# Editing a nanobody against a DUF6197 family protein

The target is a DUF6197 family protein from Nonomuraea.

Target sequence: MTTLDHHTIRKDAADTLRRLGWHQGNYIAKGPARTRSYRSVCMVEALGRAAGLPPAALGRSKCPAENMIVQWNAAQDLMIEIAAALGYDPGRGLNPRGFLTNWNDTKGRTFGEVLGALEGGGSA

Starting nanobody, numbered sequentially like the target: QVQLVESGGGLVQPGGSLRLSCAASRSISGLMWMGWYRQAPGKERESVASHFGSSYIYYADSVKGRFTISRDNAKNTVYLQMNSLKPEDTAVYYCTTDTDGGDGFSWGQGTQVTVSS

However plausible they seem, all structures and binding effects described here are computed predictions, not measurements.

1. The predicted outcome of F52→L and S54→T, both in CDR2, is a gain in binding. F52 lies against target Q76, N95 and P96; the smaller leucine keeps P96 and meets I80 and Y88, hydrophobic partners that suit it. T54 retains serine's contact with target N73 and hydrogen-bonds to D77 through both side chain and backbone. Some CDR1 contacts with target K62 and C63 disappear. Neither edit can be credited alone, and both enter the parent sequence, the best design so far.

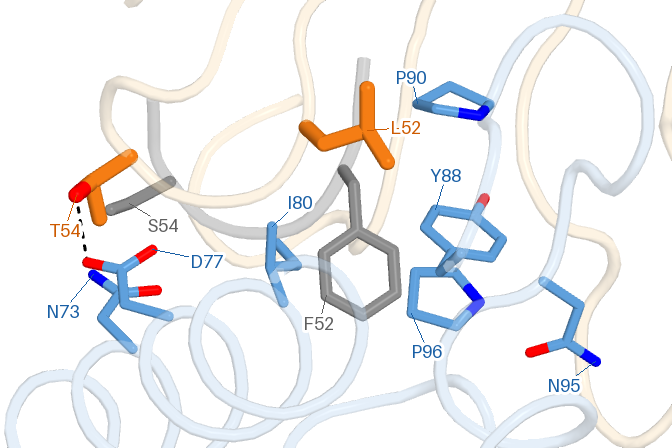
F52→L and S54→T near target N73, D77, I80, Y88 and P96, with old side chains gray, new ones orange and target residues blue. Dashes in these pictures mark polar contacts in a single prediction; the text counts only contacts that most of the models share.

2. Given M32→L and W33→K in CDR1, the mutant is expected to surpass the parent sequence in binding. L32 preserves methionine's contacts with target Q76, M79, I80 and P96 and adds N95 and R97. W33 simply rests against target N95, whereas lysine also hydrogen-bonds to Y88 and the backbone of P90 and L94. A flexible chain ending in an amine plausibly suits this loop's oxygen atoms. Both edits are kept.

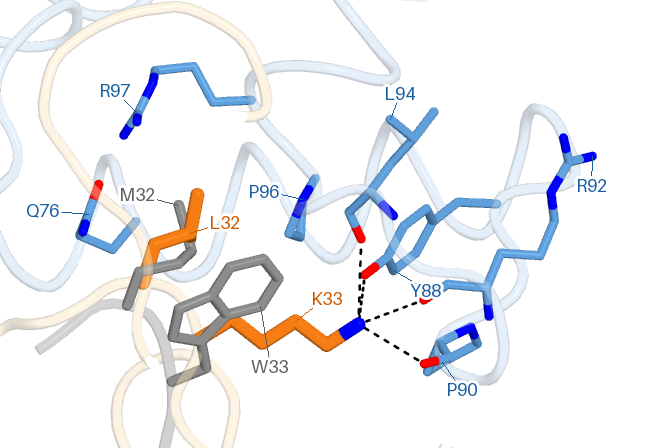
M32→L and W33→K with target Q76, Y88, P90, L94, P96 and R97.

3. For L32→I, K33→S and the CDR3 edit D103→G, the computed verdict is a loss. Isoleucine, branched closer to the backbone, retains only target Q76 and P96. Serine still bonds to the backbone of target L94 but falls short of Y88 and P90, and G103 gives up aspartate's contact with L94. The thinner interface probably explains the result, and the parent sequence stands.

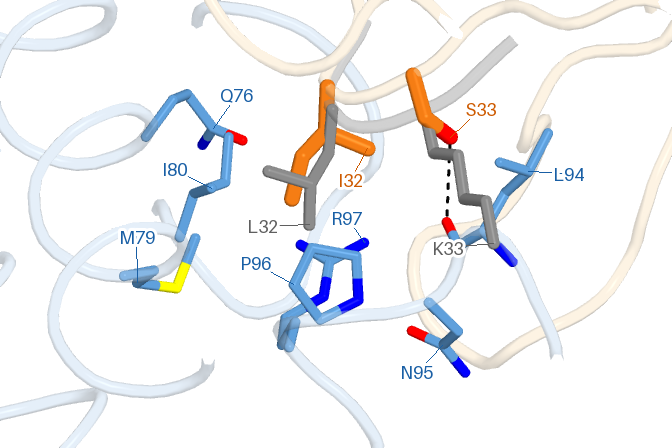
L32→I and K33→S with target Q76, M79, I80, L94 and P96.

4. If the binder receives R26→E in CDR1, it is predicted to bind about as strongly as before. Arginine's hydrogen bond to target S61 gives way to a salt bridge between glutamate and target K62. One polar contact seems to compensate for the other, even with the charge reversed. The edit is not adopted.

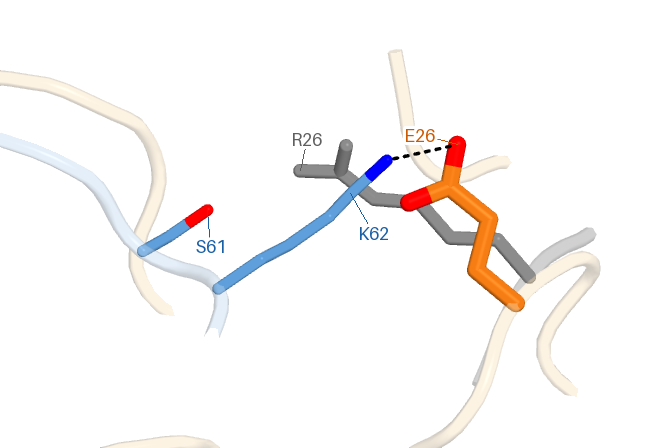
R26→E beside target S61 and K62.

5. The modelled effect of L52→Y and T54→N is binding far below that of the parent sequence. No reliable pose emerges, so the new contacts are unknown. Tyrosine would put a large polar ring where leucine meets target I80, Y88 and P96, and asparagine might not reproduce threonine's bonds to target D77. Either could be responsible, and both are discarded.

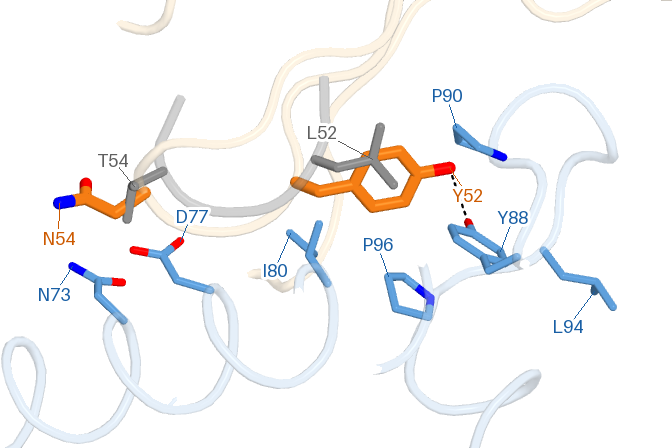
L52→Y and T54→N with target N73, D77, I80, Y88 and P96.

6. Against the target, the mutant with L32→F and the CDR3 edits D98→E and D103→S is predicted to perform far worse than the parent sequence. F32 touches the same residues as leucine, and E98 keeps the salt bridge to target R97. S103 loses target L94, and binder K33 loses its contacts with L94 and N95. These changes hardly explain so large a drop, although the bigger side chains may strain the fit. None is kept.

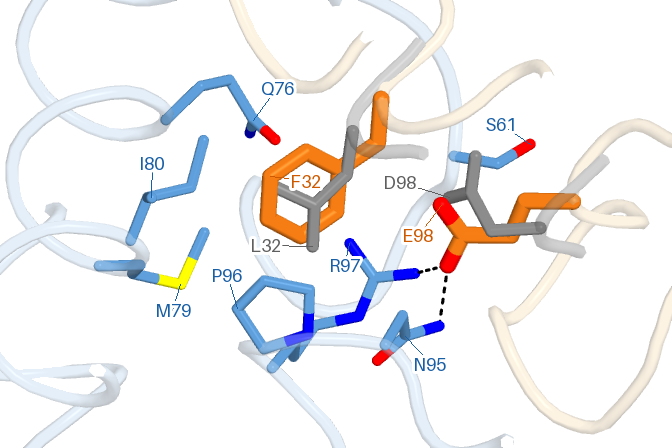
L32→F and D98→E with target Q76, M79, I80, N95 and R97.

7. The predicted outcome of S55→K in CDR2 is a gain in binding. Serine has no lasting contact here, but lysine lies along target D77 and forms a salt bridge with E81. Its length and positive charge appear well matched to this acidic side of the helix. The neighbouring binder residue Y56 also gains a hydrogen bond to E81. K55 joins the parent sequence.

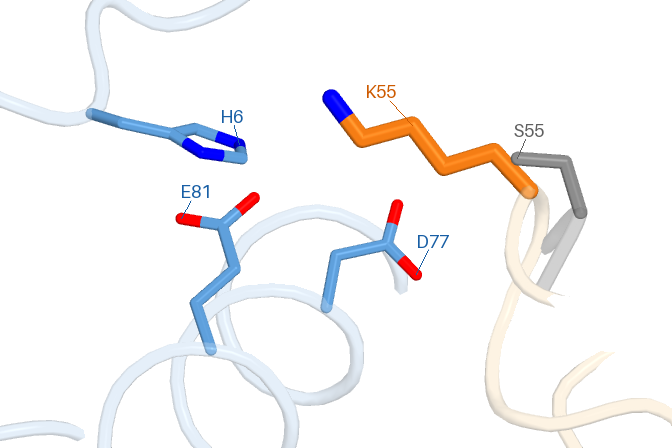
S55→K with target H6, D77 and E81.

8. Given R26→E and the CDR3 edit F105→V, the mutant is expected to roughly equal the parent sequence in binding. Glutamate again trades hydrogen bonds with target S61 for a salt bridge to K62. Valine keeps phenylalanine's contact with target L94 but loses N95. Binder K55 also leaves target D77 and E81 with no net penalty, a caution against resting too much on one salt bridge. The parent sequence is unchanged.

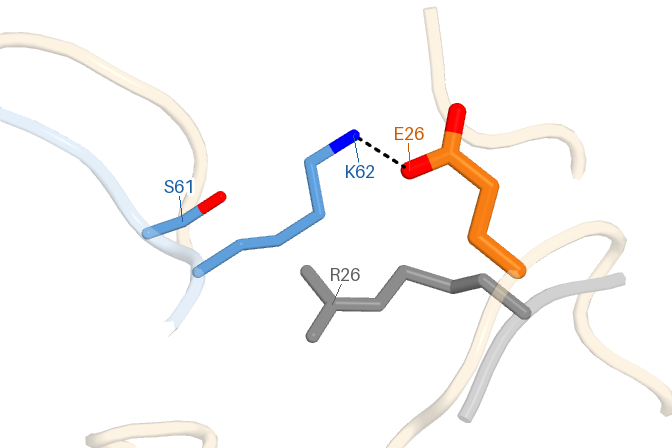
R26→E shown with target S61 and K62.

9. For G30→P in CDR1, together with L32→F and K55→Y, the computed verdict is a large loss. The mutant cannot be placed on the target with confidence. In the parent sequence, the G30 backbone hydrogen-bonds to target W72, and proline would restrict that backbone and remove its amide hydrogen. Phenylalanine adds bulk at 32, while tyrosine removes the charge facing target E81. The effects cannot be separated, and all three edits are dropped.

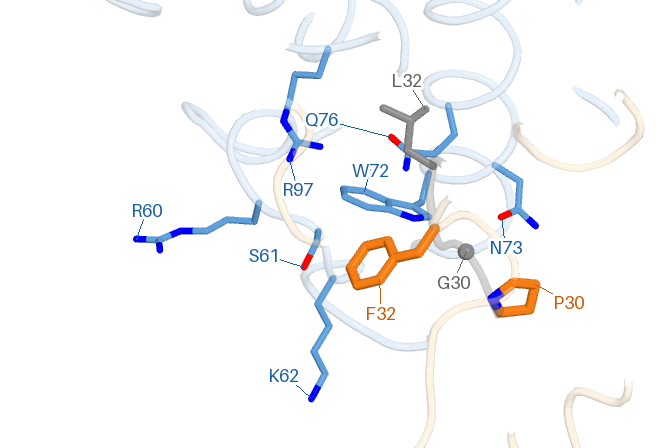
L32→F and G30→P, overlaid on the earlier design's pose, with target S61, K62, W72, Q76 and R97.

10. If the binder receives G30→A, L32→F and the CDR3 edit G102→K, it is predicted to bind much less strongly. A30 keeps the backbone bond to target W72, and F32 retains most of leucine's partners. K102 reaches target T101 and N102 but forfeits glycine's backbone bonds to N95 and G98, and binder G104 loses its bond to N95. Disturbing this close backbone fit is one possible cause. The mutant is set aside.

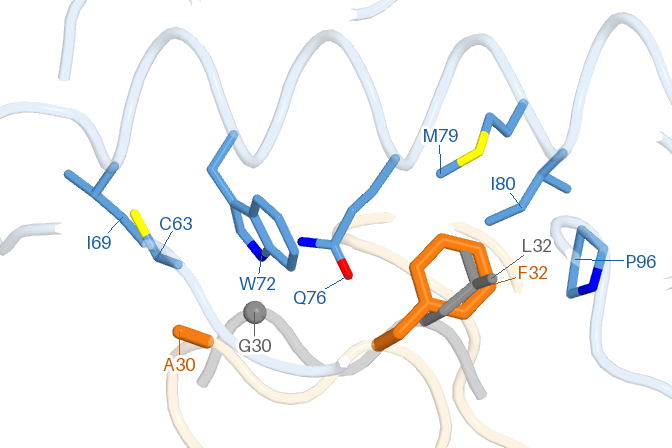
L32→F and G30→A with target W72, Q76, M79, I80 and P96.

11. The modelled effect of S29→L and L31→S in CDR1, with T99→D in CDR3, is improved binding. S29 has no stable partner, while leucine finds a hydrophobic one in target I69. Position 31 only grazes the target with either side chain, and D99 keeps threonine's backbone bond to target R97. Framework S47 of the binder gains a bond to the backbone of target P90. The leucine contact is a plausible contributor, though it is not tested alone. All three edits pass into the parent sequence.

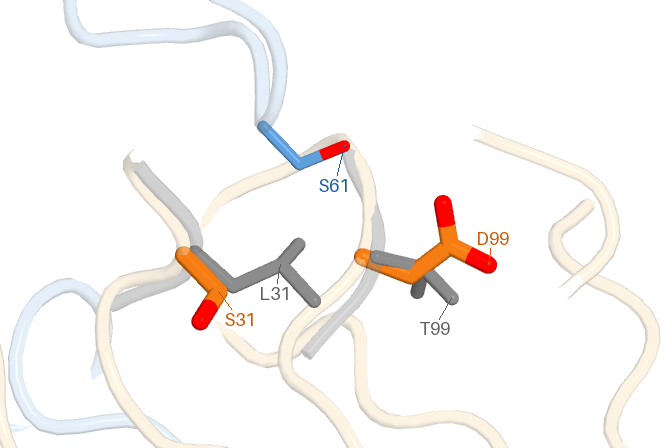
T99→D and L31→S with target S61.

12. Against the target, the mutant with G30→A and T54→H is predicted to perform far worse than the parent sequence. Alanine keeps the backbone bond to target W72 and adds side-chain contact, but binder L29 loses target I69 and binder R26 loses its bonds to S61. Histidine still hydrogen-bonds to target D77, though without threonine's backbone bond or close packing there. Both loops may be displaced, and neither edit is kept.

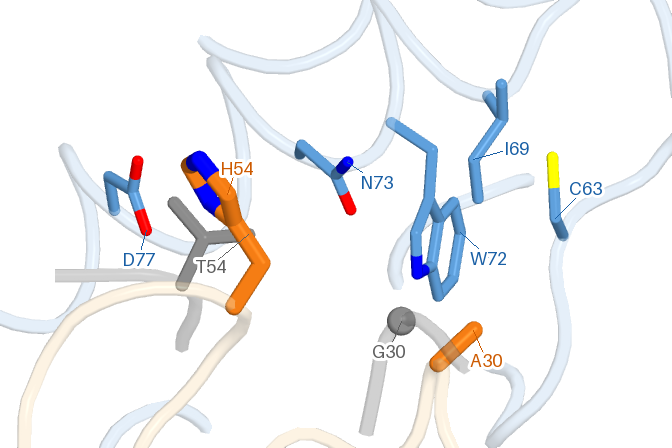
G30→A and T54→H with target I69, W72, N73 and D77.

13. The predicted outcome of G53→L in CDR2 and G101→A in CDR3 is a large loss of binding, with no dependable pose. In the parent sequence, G53 just brushes target D77 and I80, and G101 makes backbone bonds to target G59 and R97. Glycine allows close approach and unusual backbone angles, so a side chain at either position could upset the fit. Both glycines stay.

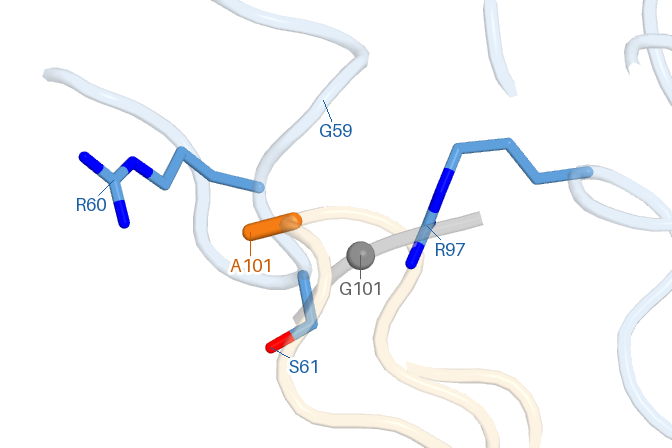
G101→A, overlaid on the earlier design's pose, with target G59, R60, S61 and R97.

14. Given G30→R alone, the mutant is expected to fall far short of the parent sequence in binding. Arginine keeps the backbone bond to target W72, lies against C63, I69 and W72, and forms a salt bridge with E66. Yet binder L29 again loses I69, and binder R26 its bonds to S61. The inference is that a side chain here disturbs the seating of CDR1 at a cost the new contacts cannot repay. The edit is rejected.

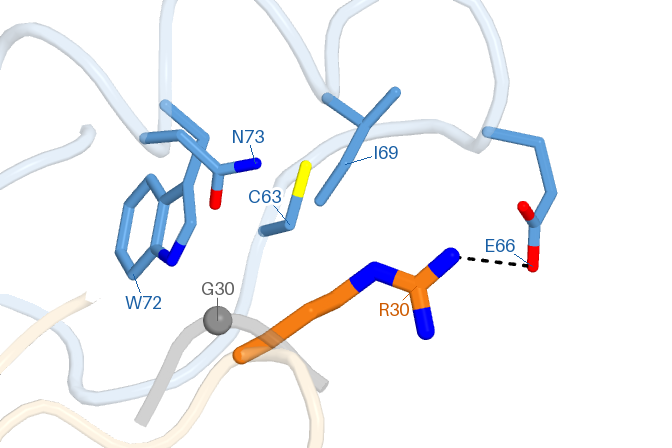
G30→R with target C63, E66, I69 and W72.

15. For L32→M and T54→M, the computed verdict is a large loss. M32 gains target N95 but loses I80. M54 keeps the backbone bond to target D77 but has no hydroxyl for the side-chain bond, and binder K33 loses target G93 and P96. The compact leucine and threonine may fit this helix better than flexible methionines, although their separate shares are unknown. The parent sequence stands.

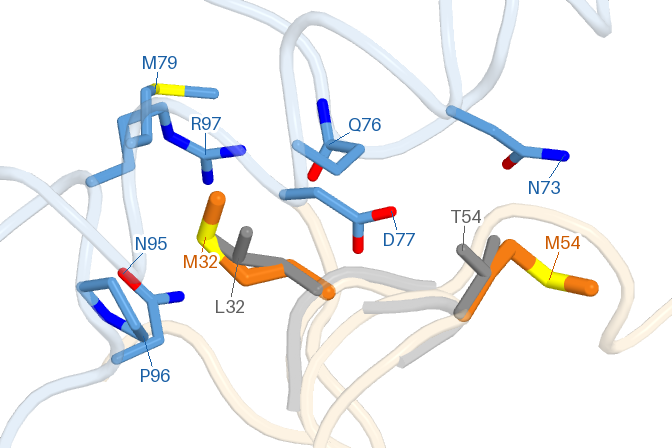
L32→M and T54→M with target N73, Q76, D77, M79 and P96.

16. If the binder receives G53→K and T54→R, it is predicted to bind much less strongly. No trustworthy pose is found. Positive charges might seem suited to target D77, but these long side chains replace a glycine that skims the helix and a threonine bonded closely to it. Lack of room is a possible explanation. Neither edit is carried forward.

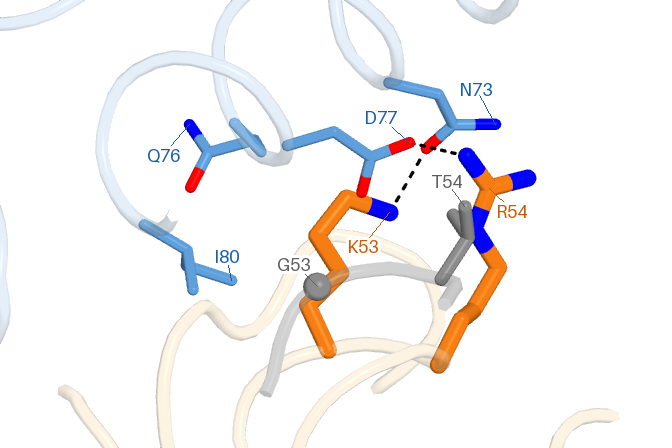
T54→R and G53→K with target N73, Q76, D77 and I80.

17. The modelled effect of G30→K is greatly reduced binding. Like arginine, lysine contacts target C63, I69 and W72 and pairs with E66; the backbone bond to W72 persists and another forms with Q76. The binder's L29 and R26 lose the same interactions as with arginine. Together with the alanine and proline mutants, this suggests that the loop depends on glycine's small size or flexibility. G30 stays.

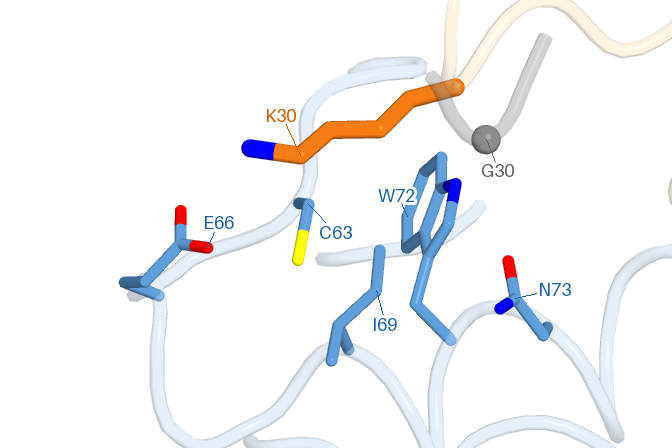
G30→K with target C63, E66, I69 and W72.

18. Against the target, the mutant with L32→I, G53→I and D98→E is predicted to perform far worse than the parent sequence. Its pose is too uncertain to read. The edits change the branching of the side chain facing target M79 and I80, add bulk beside D77, and lengthen the acid paired with R97. Each position has figured in earlier losses, but never alone, so the cause is unresolved. None is adopted.

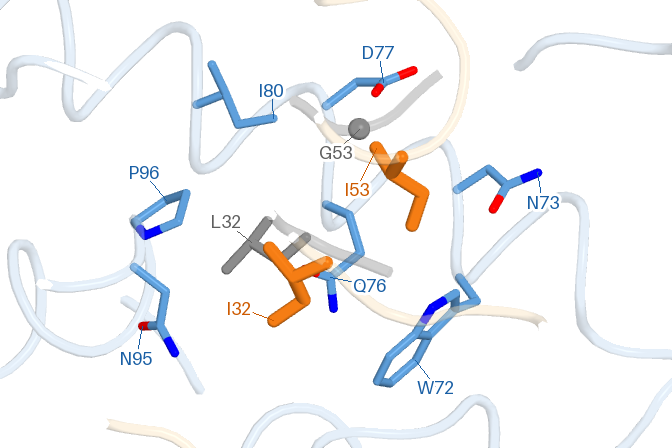
L32→I and G53→I with target Q76, D77, I80 and P96.

The best design overall is mutant 11, which carries S29→L, L31→S, M32→L, W33→K, F52→L, S54→T, S55→K and T99→D. It is predicted to bind far better than the starting nanobody, with a confidently modelled interface.

Final sequence: QVQLVESGGGLVQPGGSLRLSCAASRSILGSLKMGWYRQAPGKERESVASHLGTKYIYYADSVKGRFTISRDNAKNTVYLQMNSLKPEDTAVYYCTTDDDGGDGFSWGQGTQVTVSS

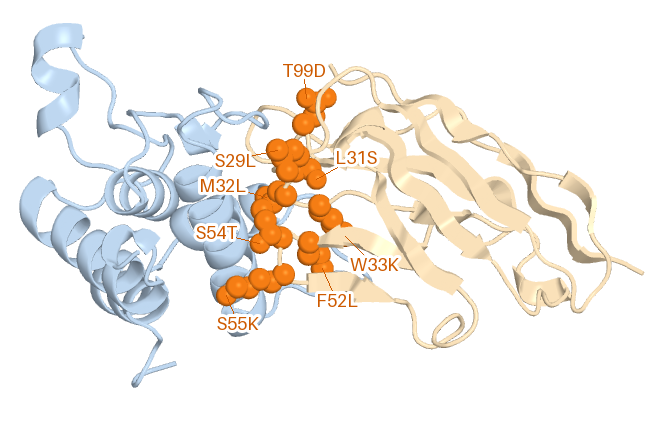
The whole final complex, with the target pale blue, the binder pale orange and side chains that differ from the start as orange spheres.

The predictions favor leucines against this target's hydrophobic surfaces: binder L32 against M79, I80 and P96, L52 against I80 and P90, and L29 against I69. On the acidic side of the helix, they favor a small hydroxyl-bearing residue at binder 54 for target D77, and lysine at 55 for E81. The target loop from Y88 to N95 appears to suit a long hydrogen-bond donor, binder K33. Target R97 and R60 pair with binder aspartates 98 and 100, while glycines 101, 102 and 104 bond to the target through their backbones. Binder 26 tolerates either arginine or glutamate.

The clearest thing to avoid is a side chain at binder 30, even one that adds a salt bridge. On evidence from combined edits only, the predictions also disfavor replacing G53, G101 or G102, exchanging L32 for isoleucine, phenylalanine or methionine, enlarging T54, and lengthening D98. They favor additions that reach unused target surface while leaving the close fit of the loops intact.